# A nanobody on the helical face of ClpS

The target is the ATP-dependent Clp protease adapter protein ClpS from Clostridium acetobutylicum: MSLKTSFDENIKQKHKIEKPKMYKVILHNDDYTTMEFVIEILINVFNKVPANAVKITFDVHKNGIGIAGVYPYDIAATKINEVKKLAYKNGYPLKLTMGEV

The starting binder is a nanobody (VHH) of 124 residues: EVQLLESGGGEVQPGGSLRLSCAASGFTISDALSSWYRQAPGKQREWVSTIITDGNTAYAESVKGRFTISRDNAKNTLYLQMSSLRAEDTAVYYCARIDFHRLDSGTVTVPLVWGQGTLVTVKP

The two are predicted to dock like this:
Amino acid sequence: MSLKTSFDENIKQKHKIEKPKMYKVILHNDDYTTMEFVIEILINVFNKVPANAVKITFDVHKNGIGIAGVYPYDIAATKINEVKKLAYKNGYPLKLTMGEV
Amino acid sequence: EVQLLESGGGEVQPGGSLRLSCAASGFTISDALSSWYRQAPGKQREWVSTIITDGNTAYAESVKGRFTISRDNAKNTLYLQMSSLRAEDTAVYYCARIDFHRLDSGTVTVPLVWGQGTLVTVKP
């Protein structure tokens, strides 16, 4: 009786597990939302370290868009809604979208 | 205490050049995002240029090819080299940097620290 055989079947069963579809959250540049607000939400909502939050904010400003993170659908939607509420509270027209990876 | 002090403003003819300086104290200029902004009389403050920690730069479309942002880490100073100046470049120029403060709740705030500004006048 081999523990290796049982372990191999567990690996095969785990290998069949389908990963959820992943979505990138996209920040869009605008003329009114401040860089400091975008950095704050990247740190506090998207859990970016300060250096990465600065770089993503720079990318949004330079390229028109930046990627805030990659998540399963429900998590991406929740985070977009959190930022939408914060942006509304502060009077910012910040646009976030998601796209399938 | 974080402080920023701009200098180098003055009057210049169209097509002329100026270099603005922003001396930083209380922090290291290369540790975060540093920017130049300007405010023309009667207008809202507008972004001009940014340099980030890795040295990458970005510029407002209105100044691309004419202005260059740089820093001197040994002198802890941010610069804006302005060339081919136009009447519409007349403004008070401000340097600014973000700062990071963690509240007791764990929330991070990102206040903006400003200098007092330096006036650039490009004669009509």
């Amino acid at each position: 009786m081999s523990l290796k055989t049982s372990f191999d079947e567990n690996i095969k069963q785990k290998h069949k597990i389908e990963k959820p579809k992943m979505y990138k959250v996209i920040l869009h540049n605008d003329d009114y939302t401040t860089m400091e607000f975008v950095i704050e939400i990247l740190i506090n909502v998207f859990n970016k370290v300060p250096a990465n939050a600065v770089k993503i904010t720079f990318d949004v400003h330079k390229n028109g868009i930046g990627i805030a993170g990659v998540y399963p659908y429900d998590i991406a939607a929740t985070k977009i809604n959190e930022v939408k509420k914060l942006a509304y509270k502060n009077g910012y027209p910040l646009k976030l979208t998601m796209g399938e990876v | 205490e974080v402080q920023l002090l701009e200098s180098g403003g003055g009057e210049v003819q169209p097509g002329g050049s100026l270099r603005l300086s922003c001396a930083a104290s209380g922090f290291t200029i290369s540790d975060a995002l540093s920017s130049w902004y300007r405010q023309a009389p009667g207008k809202q403050r507008e972004w001009v240029s940014t340099i980030i920690t890795d040295g990458n730069t970005a510029y407002a479309e209105s100044v691309k090819g004419r202005f260059t942002i740089s820093r001197d880490n040994a002198k802890n100073t941010l610069y804006l080299q302005m060339s081919s100046l136009r009447a519409e470049d007349t403004a008070v120029y401000y340097c600014a940097r973000i700062d990071f403060h963690r509240l007791d709740s764990g929330t991070v705030t990102v206040p903006l620290v400003w200098g007092q500004g330096t006036l650039v006048t490009v004669k009509p």

The site is helical. Target residues M35, I39, I43, P50, V54 and F58 supply its nonpolar surface, accompanied by acidic E36 and E40, polar N44 and H61, and basic K55 and K62. The binder's CDR2 lies against target F58, while CDR3 follows the target from E36 to N44.

Residues are numbered sequentially along each chain, with no antibody numbering scheme, and every change is made in the binder. Each mutant is built from the best design so far, the current lead, and compared with it. All structures and effects on binding are computed predictions, not measurements.

## CDR1 and the CDR3 edge

The binder bearing L33I+T109R is predicted to hold the target better than the starting design. In CDR1, L33 rests against target M35 and V54, whereas I33 keeps only V54. In CDR3, T109 grazes target E40, and R109 brushes both E40 and N44. A positive charge near an acid may help, but the contacts offer no clear explanation, and neither change can be credited alone. Both are carried forward in the new lead.

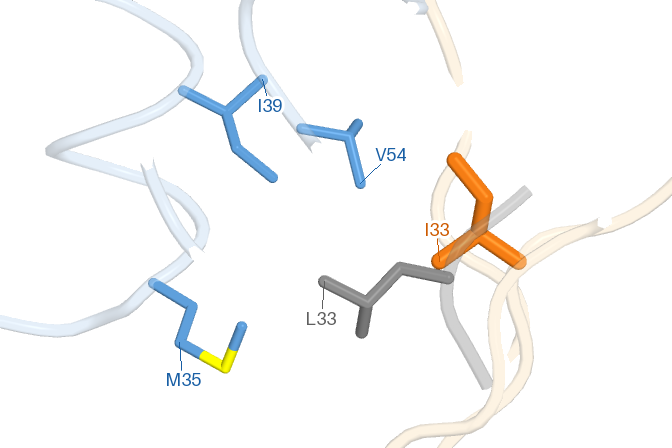
L33I is shown with target M35, I39 and V54, with the old side chain in gray, the new one in orange and target residues in blue. In every panel, a dashed line is a polar contact in that particular model; some don't hold up in repeat predictions, and the text doesn't count them.

With V108I, predicted binding drops below that of the current lead. Either residue at this CDR3 position lies against target I43 and makes a backbone hydrogen bond to target N44. The mutant even gains a salt bridge between binder R45 and target E36, so the contacts do not account for the loss. Perhaps the extra carbon fits poorly beside I43. V108 stays.

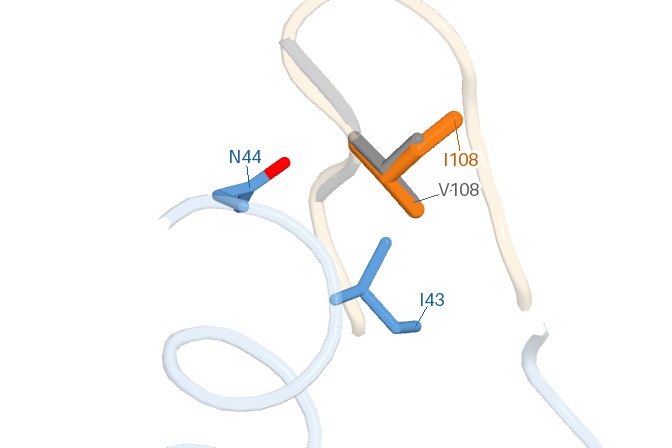
V108I is shown beside target I43 and N44.

For V110Q, the prediction is a large setback. V110 in CDR3 nestles against target E36, I39 and E40, and its backbone forms a hydrogen bond with E40. With glutamine, the binder can no longer be placed reliably on the target, so its new contacts are unknown. Valine probably suits the nonpolar surface of I39 and the glutamate stems, where an amide would shed water with little in return. The lead is unchanged.

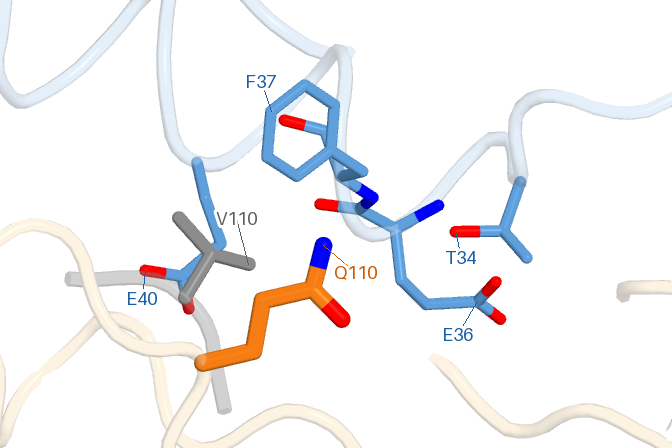
V110Q is shown with target T34, E36, F37 and E40, with the old binder laid onto the new pose.

## CDR2 and CDR3 along the helices

When T50F is assessed, the modelled binder underperforms the current lead. T50 in CDR2 touches target F58. Phenylalanine keeps that contact and reaches target M35, but binder I52 loses its own contact with F58. The large ring may gain its place at a neighbor's expense, and T50 is retained.

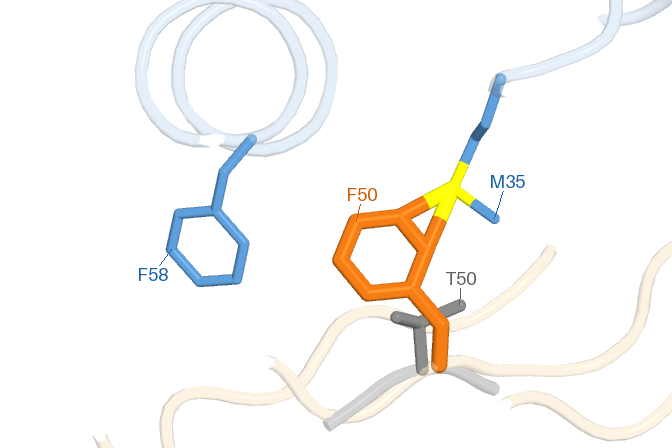
T50F is shown with target M35 and F58.

The I52L+V108I mutant appears, by prediction, to bind less strongly than the current lead. L52 in CDR2 meets target V54 and F58 just as I52 does, and I108 preserves the contacts with target I43 and N44. Elsewhere, binder R45 again pairs with target E36, while binder F100 loses touch with target I39. Since V108I is unfavorable alone, it is the likelier cause. Neither change is kept.

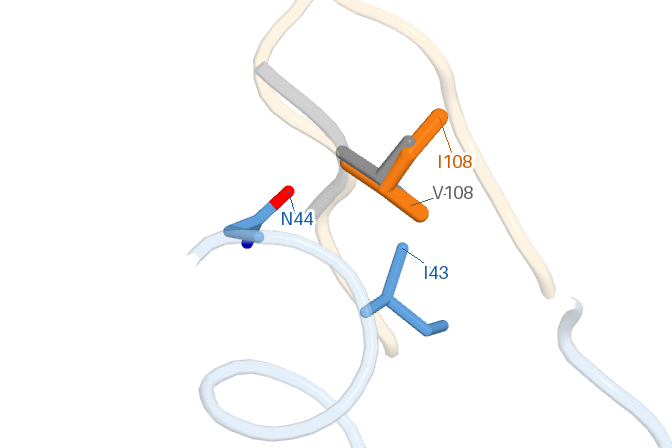
The V108I change of I52L+V108I is shown with target I43 and N44.

The binder bearing R109I is expected to hold the target about as well as the current lead. Arginine only skims target E40 and N44 here, and isoleucine skims E40. That a charge can give way to a hydrocarbon with so little effect suggests that this side chain contributes little in this lead. R109 remains.

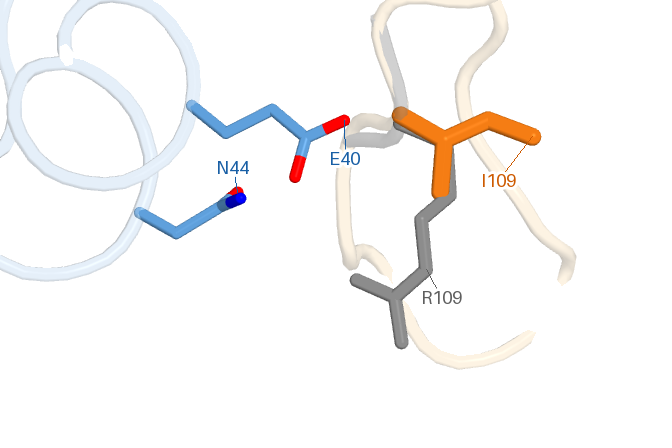
R109I is shown near target E40 and N44.

Given V110N, computed binding falls steeply. The fit of valine against target E36, I39 and E40 gives way to a complex with no dependable arrangement. Asparagine is shorter than glutamine and fares poorly too, so length alone is an unlikely explanation. Both results point to a need for a nonpolar side chain, and V110 stays.

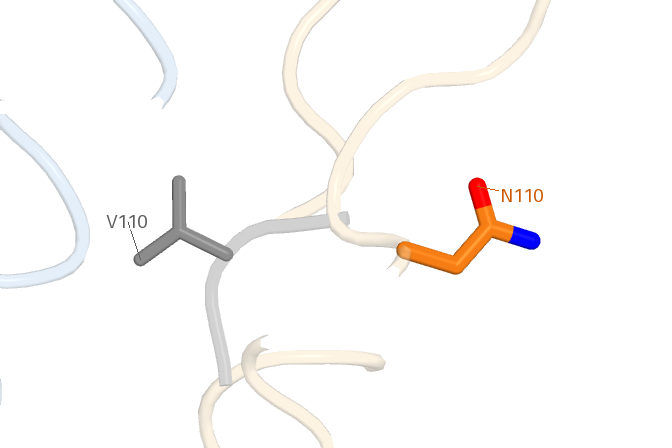
V110N is shown with the old binder laid onto the new pose and no target residue close enough to be drawn.

A58L amounts to a neutral change in the predictions. Binder A58 in CDR2 touches target F58, and leucine extends the contact to target H61 and K62. Binder T50 also reaches target M35. There seems to be room for a larger side chain, but the added contact brings no evident benefit, and the lead keeps alanine.

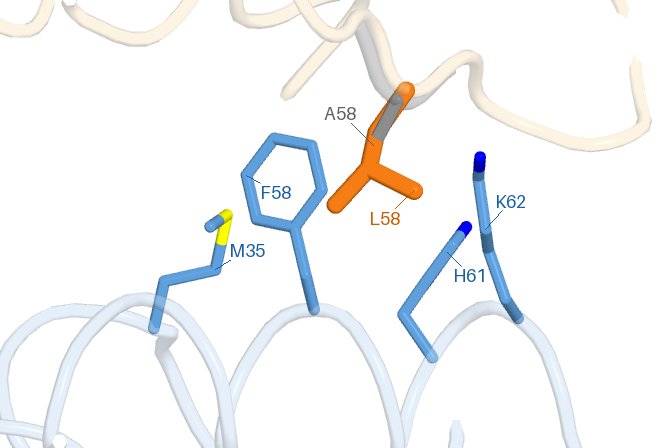
A58L is shown among target M35, F58, H61 and K62.

## CDR2 beside target V54 to K62

On assessment, N56D is predicted to outperform the current lead. N56 lies against target F58. Aspartate, nearly identical in shape, keeps that contact and adds salt bridges to target K55 and K62. The gain most likely comes from matching the local positive charge while preserving the fit. D56 is carried forward in the new lead.

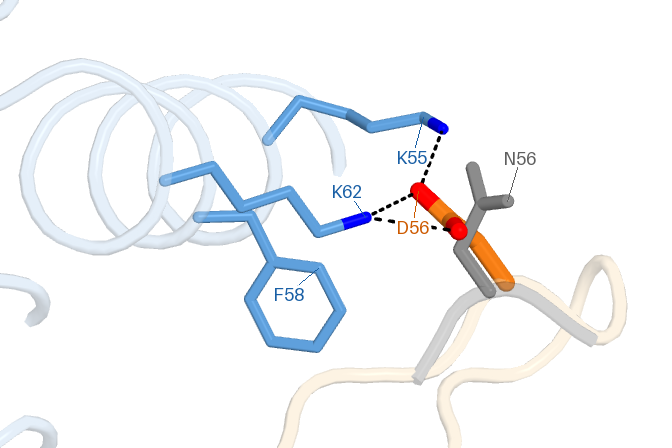
N56D is shown with target K55, F58 and K62.

The I52L mutant seems, as modelled, to bind about as strongly as the current lead. Both isomers sit against target V54, K55 and F58. Binder T50 gains contact with target M35, while target E36 loses its hydrogen bond to binder Y37 and its contact with binder L112. Position 52 apparently accepts either branching pattern, which supports V108I as the liability in the earlier pair. I52 stays.

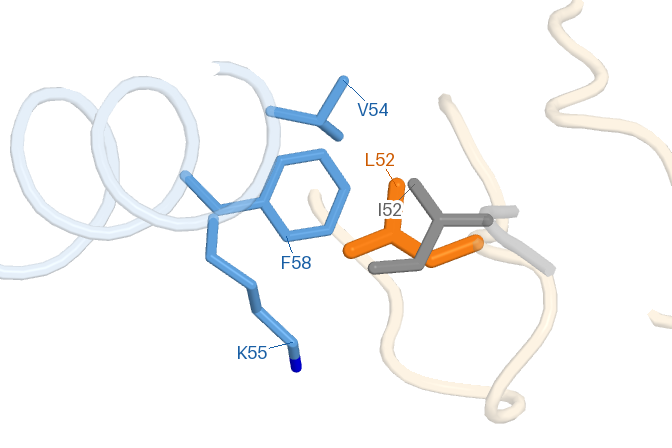
I52L is shown against target V54, K55 and F58.

## CDR3 around target E40 and N44

The binder bearing V108I+P111R is predicted to hold the target less well than the current lead. I108 has the same partners as valine, target I43 and N44. P111 makes no consistent target contact, and R111 only brushes target E40. Elsewhere, binder W47 gains contact with target F58, but binder I52 and D56 both lose it, and the hydrogen bond from binder Y37 to target E36 disappears. The result agrees with the other V108I mutants, although the effect of P111R cannot be separated. Neither change is adopted.

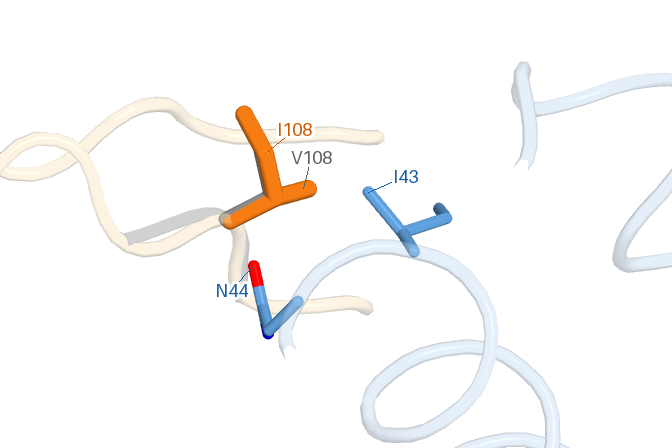
The V108I change of V108I+P111R is shown with target I43 and N44.

With R109K, predicted binding stays level. In the current lead, which now carries D56, R109 forms a salt bridge with target E40. Lysine makes only a glancing contact there, and binder I33 parts from target V54. The salt bridge therefore seems dispensable, in keeping with the earlier tolerance of isoleucine. The lead keeps R109.

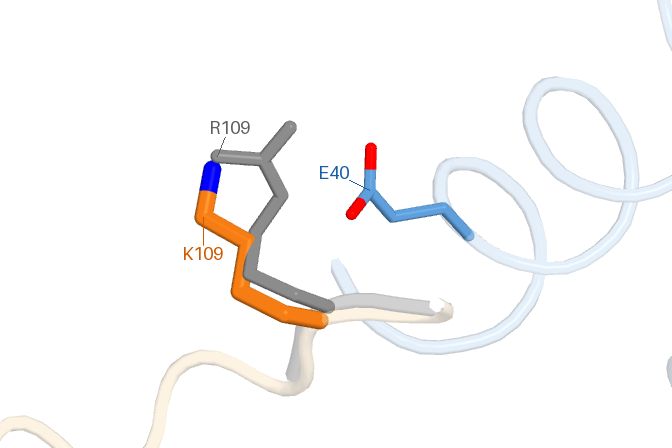
R109K is shown next to target E40.

For T107Y, the computed result is a slight improvement. T107 scarcely reaches target N44, whereas tyrosine lies along target E40 and N44 and forms a hydrogen bond with E40. Its broad ring and polar tip plausibly suit this polar patch. However, the hydrogen bond from binder Y37 to target E36 is lost, as is the backbone bond from binder V110 to target E40, which may explain why the gain is small. Y107 joins the lead.

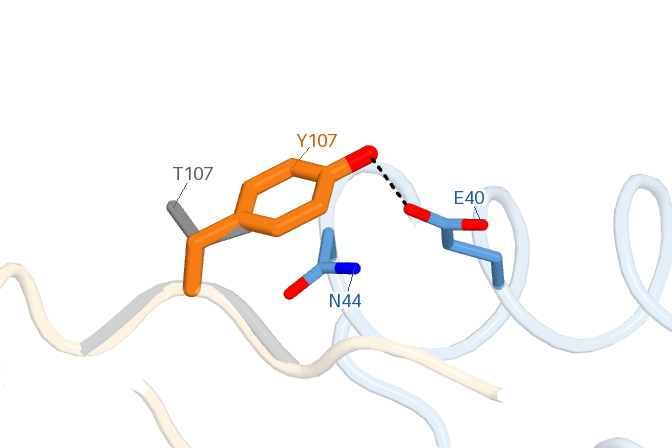
T107Y is shown with target E40 and N44.

## CDR2 over target V54 and F58

Assessed in the lead that carries Y107, I52L is predicted to perform much like that lead. Isoleucine contacts target V54 and F58, and leucine adds target K55. The hydrogen bond between binder Y37 and target E36 returns. The same change removes this bond in the previous lead and is neutral there too, which suggests that the bond matters little. I52 is retained.

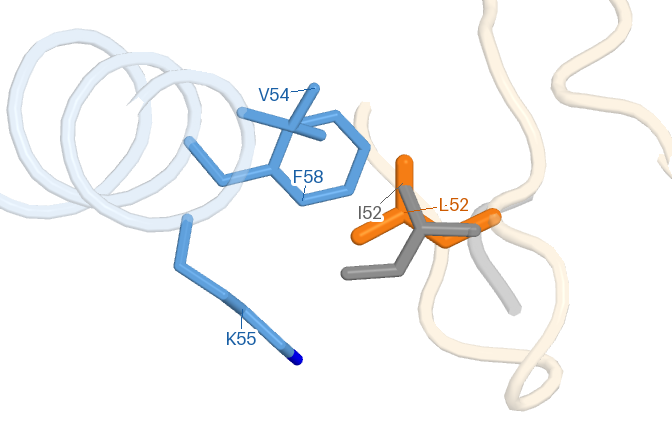
I52L is shown beside target V54, K55 and F58.

## The whole interface

The best design of the series carries L33I+N56D+T107Y+T109R. It is predicted to bind far better than the starting design, and its interface is modelled with confidence.

Its sequence is: EVQLLESGGGEVQPGGSLRLSCAASGFTISDAISSWYRQAPGKQREWVSTIITDGDTAYAESVKGRFTISRDNAKNTLYLQMSSLRAEDTAVYYCARIDFHRLDSGYVRVPLVWGQGTLVTVKP

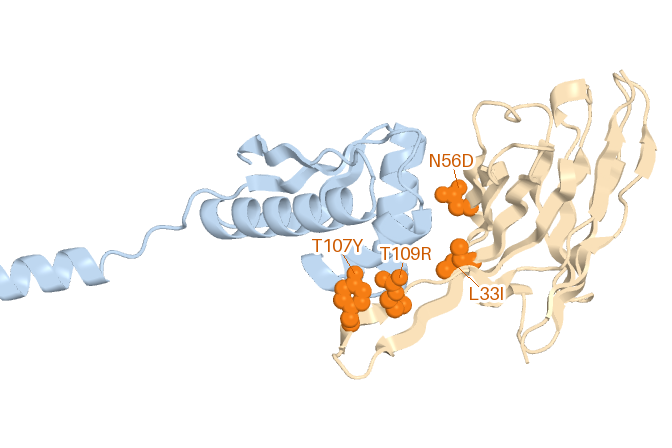
The final complex is shown with the target in pale blue, the binder in pale orange and the side chains that differ from the start as orange spheres.

The predictions favor a nonpolar center with matched polar groups around it. In CDR3, binder V110 lies against target E36, I39 and E40, and binder V108 against target I43. Valine is the preferred residue of those tried at both positions. Binder F100 covers target I39, I43 and P50, and framework W47 covers target M35 and H61, although neither is varied here. Binder T50, I52, D56 and A58 surround target F58.

Around this center, the predictions favor an acid at binder position 56, near target K55 and K62, and, more modestly, tyrosine at 107, beside target E40 and N44. Binder I33 and R109 are supported only as a pair. Leucine at 52 or 58 and isoleucine or lysine at 109 are tolerated without gain. The predictions argue against an aromatic ring as large as phenylalanine at binder position 50, against isoleucine at 108 and, most strongly, against a polar amide at 110.